Substitutions in a minibinder against maltose-6'-phosphate glucosidase

The target was maltose-6'-phosphate glucosidase from Klebsiella pneumoniae.

Target sequence: MKLTVLGGGGVRSAFLAKSLAYNAHRIGLTEVVFLDNSADNLAIFGEIARYVFNTIRPDIQFSTTTDPVAALQDANYIITTLRVGGDESRIRDERIALEHNTLGQETTGAGGFAMAMRSIPAILRYCRLIEEHAAEDAILFNFTNPSGLVTEAIIKSGFKRRVYGICDAPPS

Starting binder sequence: VDDDDAGLSPPQLLLKVLAQIDRIHARMYGGNSPPVRSLNAYVRFMIARAARADDDDDDDDEDDEAERARLRRRVLRAFGLI

Here is the predicted structure of the unmutated complex.
């Protein structure tokens, strides 16, 4: 199974890589691709992710790319973790949020709406590419905040693949 | 492997993994946990290095690569990988 991460150049991607590597055999992963529009952020976070996979699951083919068509080609699972803005701005914002503990929990209201207004157009462009290039039975997992608003926008856009948001997760 | 996860399909397991990462991120948002501190230090160094890349001065790059490797090892230790 091929899994593609859209927005793989962020702080969450390092933690995602660790969790994916530990669960890879049960998910059936053979290939993982991190896509980001910034080669610099992929060099930072993709390097950490590569060490994670090489240590835990060296049998998985891990790669990074800035080419969304190559990233999505025949992908079985797609995760969106996008944050629209400059790459330097995104790194700084994620660090600030980690220090203040509020970004992922307070994505409703005016702040959540402004973030959704920036993220939704990018996500919908990726939805078109997923329908064109990903596996016919591909599943999209939306991790892009605000999760509820972004997931609803995907559904209402008429997206033709299965999509789940974080709120759909089974109880732990 | 968590025994409570034994009945989950691959898509359900992946969704549970993503929800767990979101909860971990929320708990670590104080910025002082070893994994968060190590990532922030590495990220700050890499941003500052990228800002200097316009110089093309290779001698400074040797010291920068040593510091990059040190900070990367610190991240890997904080993640429990070495």
């Amino acid at each position: 199974m091929k899994l593609t991460v859209l927005g793989g150049g962020g702080v969450r991607s390092a933690f995602l890589a660790k969790s994916l590597a530990y669960n890879a055999h049960r998910i059936g992963l053979t290939e993982v691709v991190f896509l980001d529009n910034s080669a610099d952020n992929l060099a930072i976070f993709g390097e950490i992710a590569r060490y994670v996979f090489n240590t835990i699951r060296p049998d998985i083919q891990f790669s990074t790319t800035t080419d969304p068509v190559a990233a999505l080609q025949d992908a079985n699972y797609i995760i969106t973790t996008l944050r629209v803005g400059g790459d330097e701005s995104r790194i700084r914002d994620e660090r600030i949020a980690l220090e203040h503990n509020t970004l992922g929990q307070e994505t409703t209201g005016a702040g959540g709406f402004a973030m959704a207004m920036r993220s939704i157009p990018a996500i919908l462009r990726y939805c078109r590419l997923i329908e064109e290039h990903a596996a016919e039975d591909a599943i999209l997992f939306n991790f892009t905040n605000p999760s509820g608003l972004v997931t609803e926008a995907i559904i209402k856009s008429g997206f033709k693949r299965r999509v789940y948001g974080i709120c759909d997760a089974p109880p732990s | 492997v968590d025994d409570d996860d034994a009945g989950l399909s691959p898509p359900q397991l992946l969704l549970k993994v993503l929800a767990q990462i979101d909860r971990i991120h929320a708990r670590m948002y104080g910025g002082n946990s070893p994994p968060v501190r190590s990532l922030n230090a590495y990220v700050r160094f890499m941003i500052a290095r990228a800002a200097r890349a316009d110089d093309d001065d290779d001698d400074d790059d040797e010291d920068d690569e040593a510091e990059r490797a040190r900070l990367r090892r610190r991240v890997l230790r904080a993640f429990g990988l070495i």

Every structure and every effect on binding described here was predicted by computation, and none was measured.

The first candidate carried Phe79Tyr, adding a hydroxyl to a ring in the binder's third helix. The starting design, which served as the baseline, could not be placed reliably on the target, so its contacts were unknown. The candidate was predicted to bind about as strongly. Its placement was also uncertain, and the substitution was not kept.

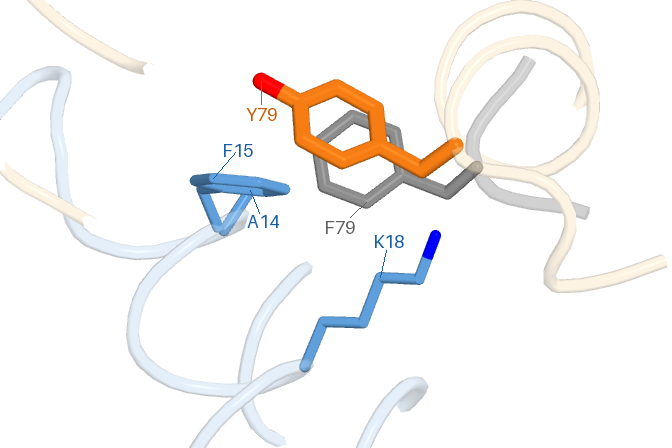
Phe79Tyr with target Ala14, Phe15 and Lys18, showing the old side chain in gray, the new one in orange and target residues in blue. These views use one predicted model apiece and draw its polar contacts as dashes; the description keeps to bonds found in a majority of the models.

Leu18Ala and Met28Gln in the first helix, Phe79Lys in the third and Leu81Glu in the tail replaced four hydrophobic residues whose partners were unknown. Together they impaired predicted binding and were discarded. The loss of nonpolar surface may have mattered, but there was no dependable structure to confirm it.

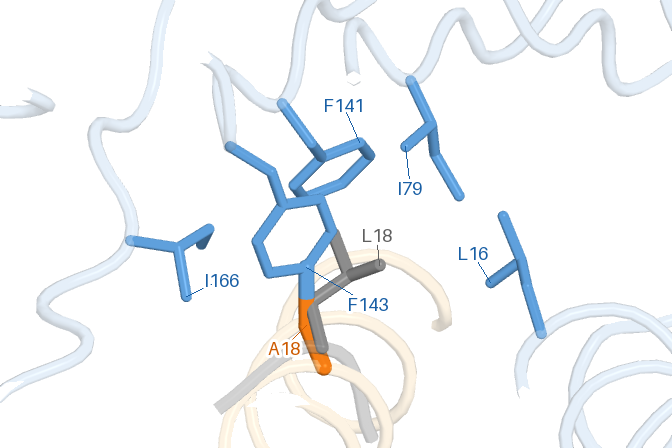
Leu18Ala with target Leu16, Ile79, Phe141 and Phe143.

Arg44Glu reversed a charge in the second helix, again at a position with no established contacts. Modelled binding held roughly steady. The binder still lacked a settled position, and the baseline stood.

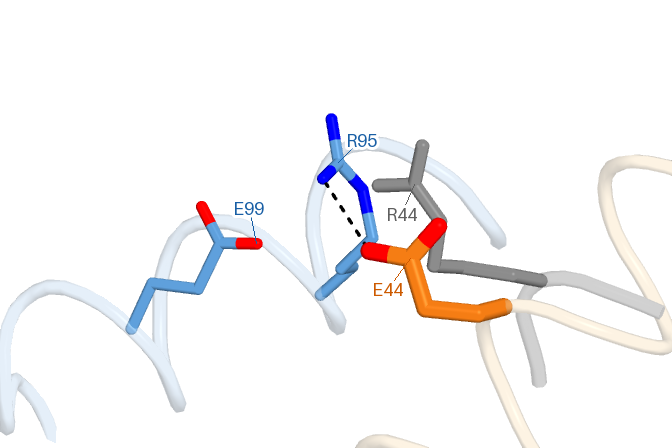
Arg44Glu with target Arg95 and Glu99.

Arg72His put a shorter, mostly neutral side chain in the third helix, where the arginine had no known partner. In this variant, the computed association was about as strong as in the baseline. No trustworthy arrangement emerged, and the histidine was not retained.

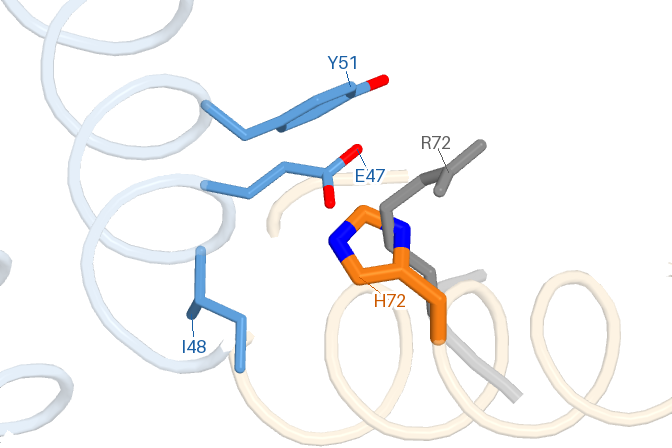
Arg72His with target Glu47, Ile48 and Tyr51.

The next candidate combined Leu18Trp and Tyr29Leu in the first helix with Asn40Trp and Tyr42Glu in the second, all at sites with undetermined contacts. It was predicted to bind more weakly than the baseline and was dropped. Two bulky tryptophans may have been hard to accommodate, although the complex was too uncertain to show this.

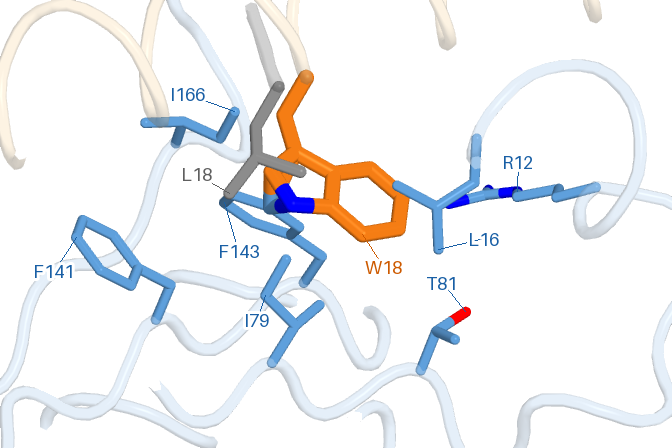
Leu18Trp with target Leu16, Ile79, Phe141 and Phe143.

Gly31Tyr added an aromatic ring at the end of the first helix, where no contact was known. It made little difference to predicted binding. The docking remained unresolved, and the starting design stayed as the baseline.

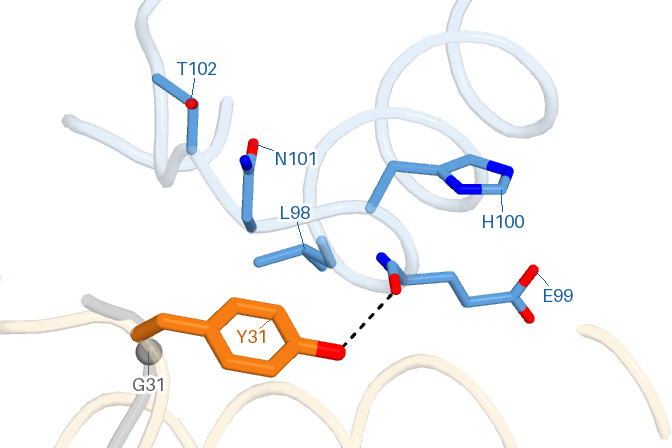
Gly31Tyr with target Leu98 through Thr102, the old binder superimposed on the new pose.

Arg72Leu exchanged the third-helix arginine, still without a defined partner, for a branched hydrocarbon. Modelled binding rose, and this candidate became the baseline. The binder now took up a credible position, with its Leu72 against target Glu47. An arginine might seem the natural match for a glutamate, but the neighboring target residues Ile48 and Tyr51 offered a largely nonpolar surface that may have disfavored a long, charged side chain. Since histidine had not helped, removing the charge was probably only part of the explanation.

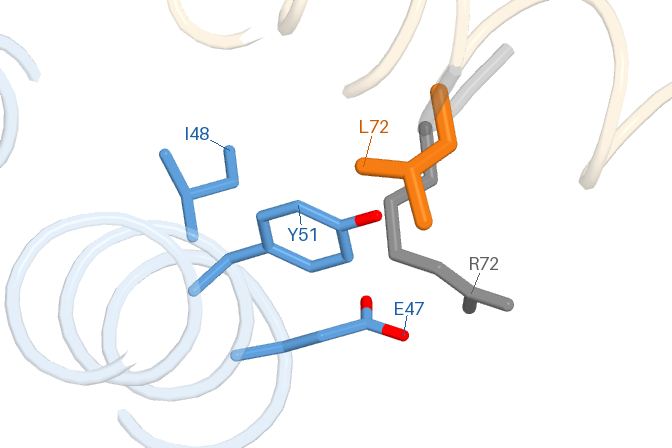
Arg72Leu with target Glu47, Ile48 and Tyr51.

Ile21Met, Ala26Arg and Met28Glu in the first helix came with Ala69Glu in the third. Of the old residues, only Ile21 had steady contacts, with target Leu16, Ser19 and Phe143. The predicted association was stronger in this variant, and all four substitutions were carried forward. Binder Met21 lay against target Phe15, Leu16 and Ser19, and binder Val17 gained contact with that serine. The new Glu28 grazed target Phe15, while the new Arg26 sat near the like charge of target Arg12. Flexible methionine may have fitted the nonpolar patch better, but its contribution was not isolated.

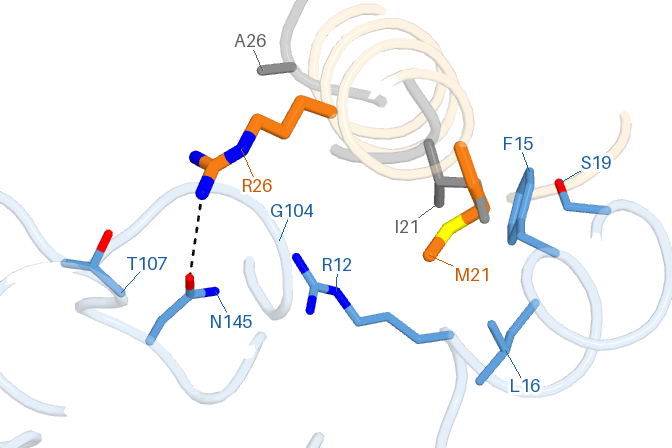
Ile21Met and Ala26Arg with target Arg12, Phe15, Leu16 and Ser19.

Two reversions, Glu28Met and Leu72Arg, were combined with the loop substitutions Asn32Asp and Ile82Glu. In the baseline, Glu28 brushed target Phe15, Leu72 brushed target Glu47 and Ile48, and the loop residues had no regular partners. This binder was predicted to bind more weakly and was set aside. Yet its Met28 and Leu39 rested on target Phe15, its Arg72 on target Glu47 and Tyr51, and its Glu82 just reached that tyrosine. These contacts did not explain the decline, though the result agreed with the earlier preference for leucine over arginine.

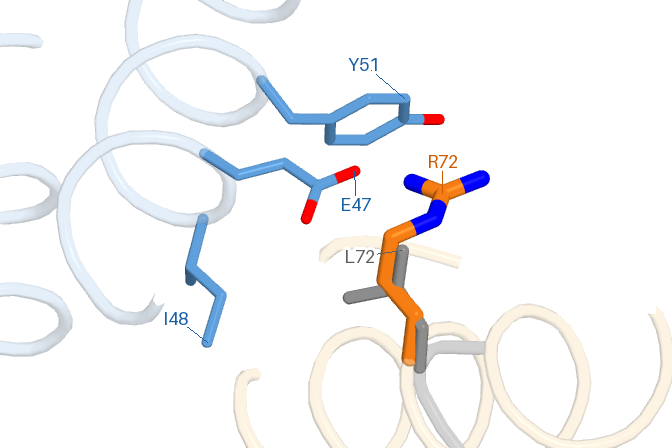
Leu72Arg with target Glu47, Ile48 and Tyr51.

Leu13Phe and Leu15Ala in the first helix accompanied Ile47Pro in the second and Leu72Lys in the third. Binder Leu13 had lain against target Arg26 and Ile27, and binder Leu15 against target Phe141, Tyr164, Asp168 and Ala169. Binder Ile47 had no steady partner, and Leu72 only skimmed target Glu47 and Ile48. The set greatly impaired predicted binding and was rejected. The binder shifted, and its Ala15 scarcely reached target Ile166. Its Phe13 added target Asn23 and its Lys72 formed a salt bridge with target Glu47, but its Asp5 lost a salt bridge with target Arg26 and its Leu18 left target Phe141. Lost packing at position 15 and a helix-breaking proline were both plausible causes.

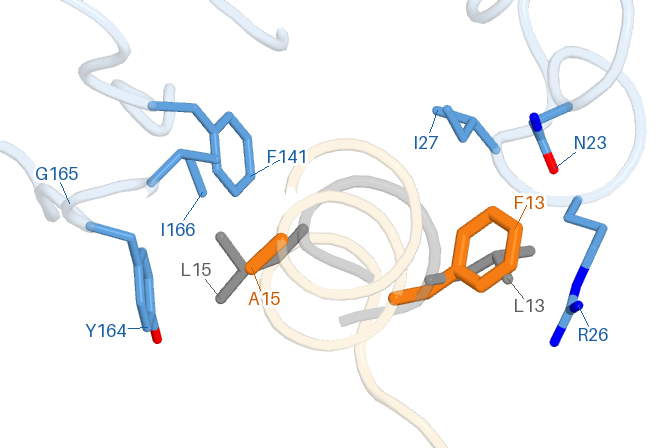
Leu15Ala and Leu13Phe with target Arg26, Ile27, Phe141, Tyr164 and Ile166.

Leu13Ile, His25Asn, Ile47Leu and Leu76Asn spanned all three helices. In the baseline, Leu13 touched target Arg26 and Ile27, His25 touched target Arg12 and Phe15, Leu76 touched target Tyr51, and Ile47 had no lasting contact. Modelled binding dropped, so the baseline stood. Binder Ile13 and Asn76 kept the old partners, Leu47 reached target Ile44 and Ile91, and Asn25 retained only target Phe15. Elsewhere, binder Leu18 parted from target Phe143, and binder Asp22 lost its salt bridge with target Arg12. These indirect losses may have outweighed the added packing.

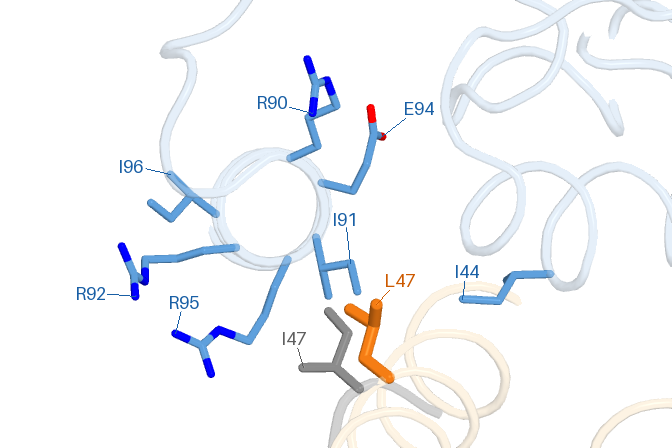
Ile47Leu with target Ile44 and Ile91.

Leu15Val and Tyr29Ile in the first helix were joined by Met46Val and Ala48Lys in the second. Binder Leu15 had covered the patch around target Phe141 and Tyr164, and Met46 had touched target Ile44; the other two had no steady contacts. The computed association was far weaker in this variant, which was discarded. The binder could no longer be placed with confidence. Valine is shorter than either residue it replaced, and β-branched side chains suit helices poorly, so both packing and folding may have suffered.

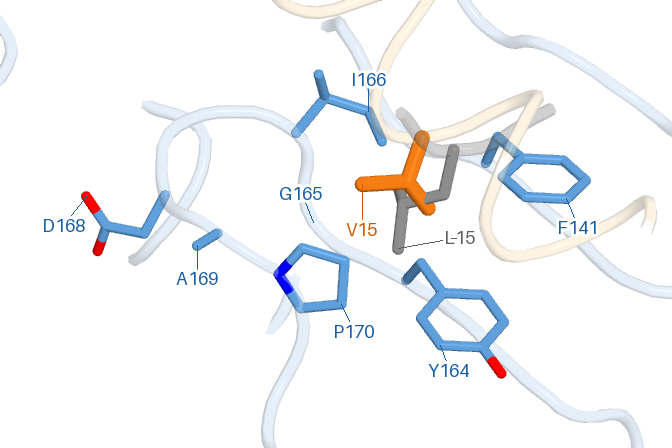
Leu15Val with target Phe141, Tyr164, Asp168 and Ala169.

Ala51Leu enlarged a second-helix residue that had no consistent contact with the target. This binder was predicted to bind more weakly and was not kept. The leucine found no partner either, but the binder shifted on the target, suggesting that the added bulk disturbed the fit indirectly.

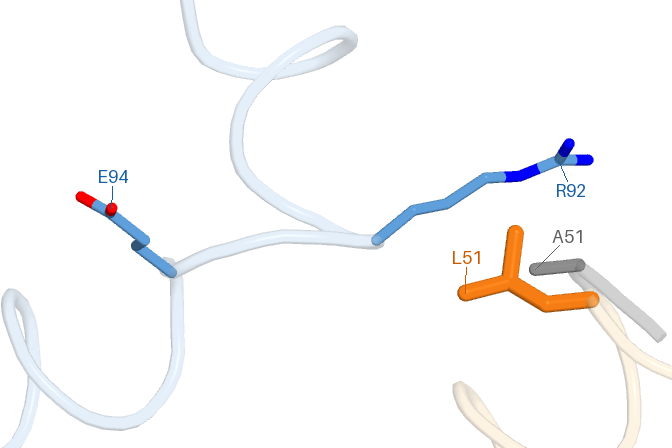
Ala51Leu with target Arg92 and Glu94.

Asp2Glu lengthened an acidic residue in the binder's opening loop that had lightly touched target Arg26. It left predicted binding about where it was, and the baseline stood. Binder Glu2 made a backbone hydrogen bond to that arginine, which was perhaps worth little at a mobile chain end.

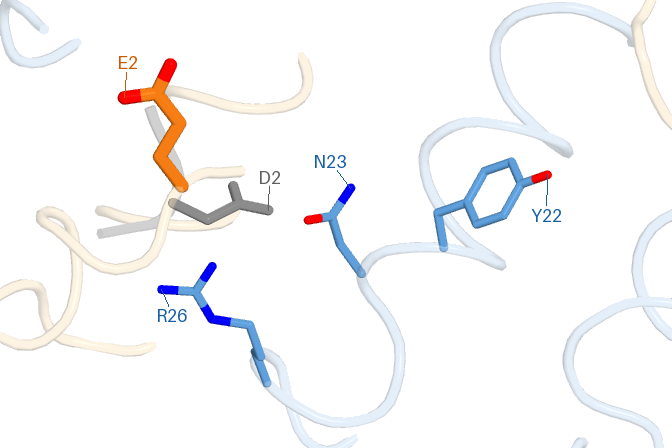
Asp2Glu with target Tyr22, Asn23 and Arg26.

Tyr29Gln replaced a ring late in the first helix that had no steady target contact. Modelled binding rose, and the substitution entered the baseline. Binder Gln29 only grazed target Leu98, too little to explain the gain. A polar, helix-friendly side chain may simply have suited the edge of the interface.

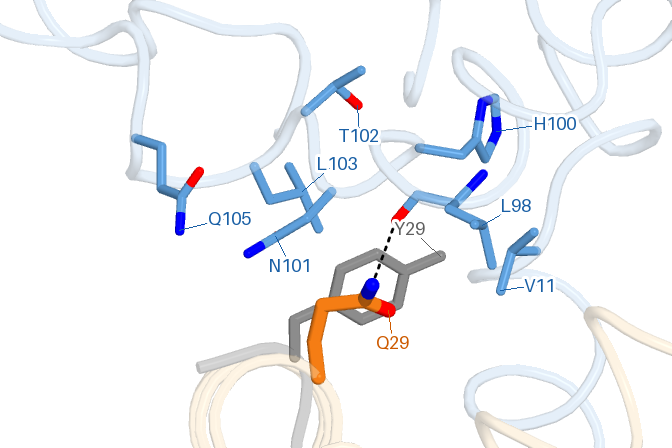
Tyr29Gln with target Val11, Leu98 and His100.

Leu13Asp and Val17Leu in the first helix were paired with Leu76Ile and Phe79Tyr in the third. Binder Leu13 had touched target Arg26 and Ile27, Val17 target Ser19 and Asn23, and Leu76 target Tyr51. Binder Phe79 had rested on target Ala14 and Phe15, with a backbone hydrogen bond to target Lys18. The predicted association was weaker in this variant, and it was dropped. Binder Ile76 kept its partner, but Asp13 lost target Ile27 and hardly met target Arg26, Leu17 lost target Ser19, and Tyr79 lost target Ala14. Binder Gly80 took over the backbone bond. Since Phe79Tyr alone had been neutral, albeit in a poorly placed binder, thinner packing along the first helix seemed a likelier cause.

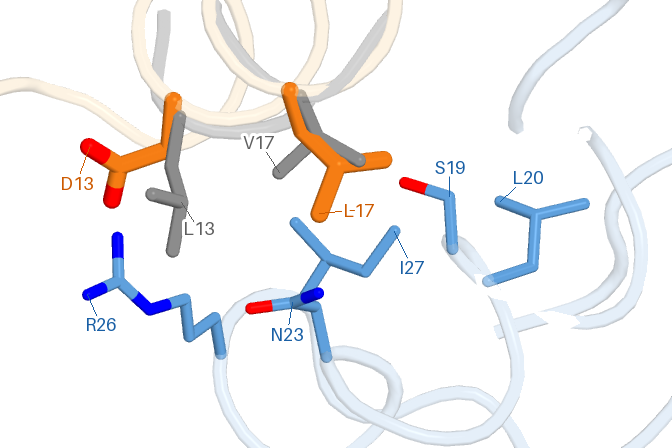
Val17Leu and Leu13Asp with target Ser19, Asn23, Arg26 and Ile27.

Another candidate carried Ile24Thr, His25Ala, Ile47Arg and Leu81Ile. In the binder's first helix, Ile24 had no regular partner and His25 lay against target Arg12 and Phe15. Binder Ile47 by now touched target Ile91, and Leu81 in the tail touched target Val52, Thr55 and Ile56. This binder was predicted to bind more strongly and became the baseline. Its Arg47 formed a hydrogen bond with target Asn41, and its Ile81 added target Lys18 to the earlier partners. Its Ala25 kept target Phe15, Thr24 made no contact, and Leu15 lost target Asp168 and Pro170. The new hydrogen bond and the tail's fit may have helped, but neither was tested alone.

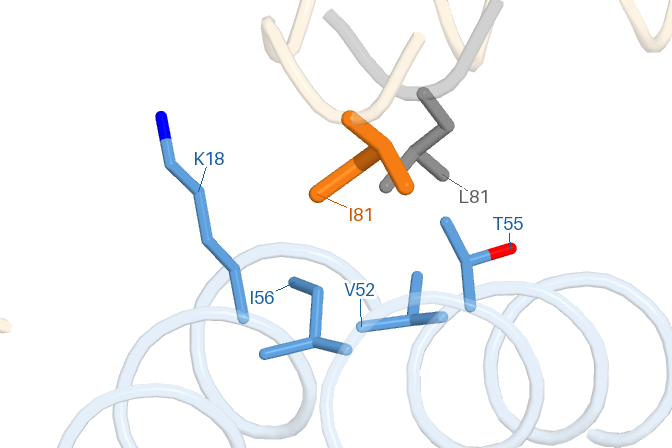
Leu81Ile with target Lys18, Val52, Thr55 and Ile56.

Asp5Asn and Ala6Gly in the opening loop came with Leu72Asn and Leu76Ala in the third helix. Binder Asp5 had formed a salt bridge with target Arg26, and Ala6 had no partner. Both leucines had touched target Tyr51, with Leu72 also on target Ile48. The set hardly moved predicted binding and was not adopted. Binder Asn5 formed a hydrogen bond with target Arg26, Asn72 stayed on target Tyr51, and Ala76 just reached it. Binder Leu39 traded target Val11 for target Ala14 and Phe15. Either these positions were tolerant, or gains and losses cancelled.

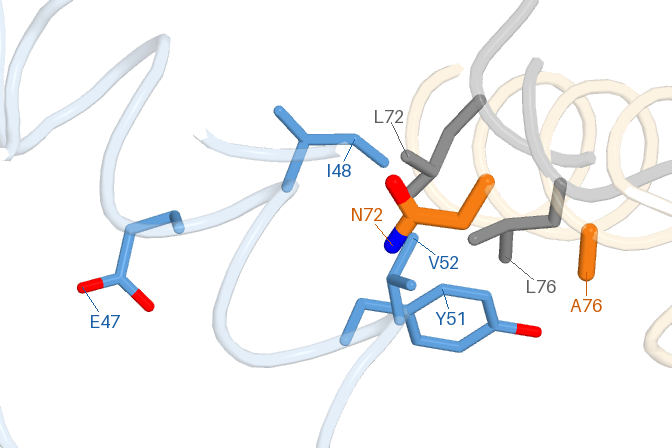
Leu72Asn and Leu76Ala with target Glu47, Ile48, Tyr51 and Val52.

The best design overall therefore carried Ile21Met, Ile24Thr, His25Ala, Ala26Arg, Met28Glu, Tyr29Gln, Ile47Arg, Ala69Glu, Arg72Leu and Leu81Ile. It was predicted to bind far better than the starting design, through a confidently modelled interface.

Final binder sequence: VDDDDAGLSPPQLLLKVLAQMDRTARREQGGNSPPVRSLNAYVRFMRARAARADDDDDDDDEDDEAERERLLRRVLRAFGII

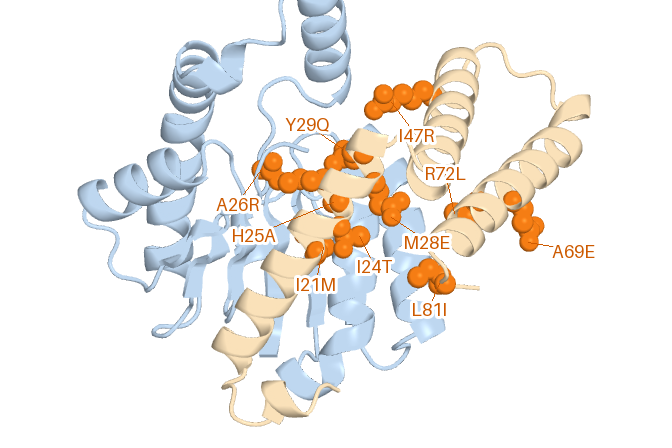
The final complex, with the target in pale blue, the binder in pale orange and side chains that differ from the start as orange spheres.

The predictions favored a broad hydrophobic face on the binder. In its first helix, Leu14, Leu15 and Leu18 covered the patch around target Phe141, Leu13 met target Ile27, Val17 met target Ser19, and Met21 reached target Phe15, Leu16 and Phe143. Binder Leu39, Tyr42, Val43 and Met46 covered target Ile44, Phe45 and Ile48. An aromatic ring at binder position 79 lay on target Ala14 and Phe15, and a branched hydrocarbon at 81 on target Val52 and Ile56. Around this face, binder Asp5, Asp22 and Arg68 formed salt bridges with target Arg26, Arg12 and Glu47, respectively, and binder Arg47 formed a hydrogen bond with target Asn41.

The only predicted gains traced to single substitutions came from glutamine at binder position 29 and leucine at 72, although asparagine at 72 was tolerated alongside other changes. The predictions disfavored arginine at 72 and leucine at 51. Less certainly, because the substitutions came in groups, they also disfavored shortening binder Leu15, replacing its Leu13 or Leu18, and putting proline in its second helix. Preserving the existing hydrophobic fit appeared to matter more than simply adding contacts.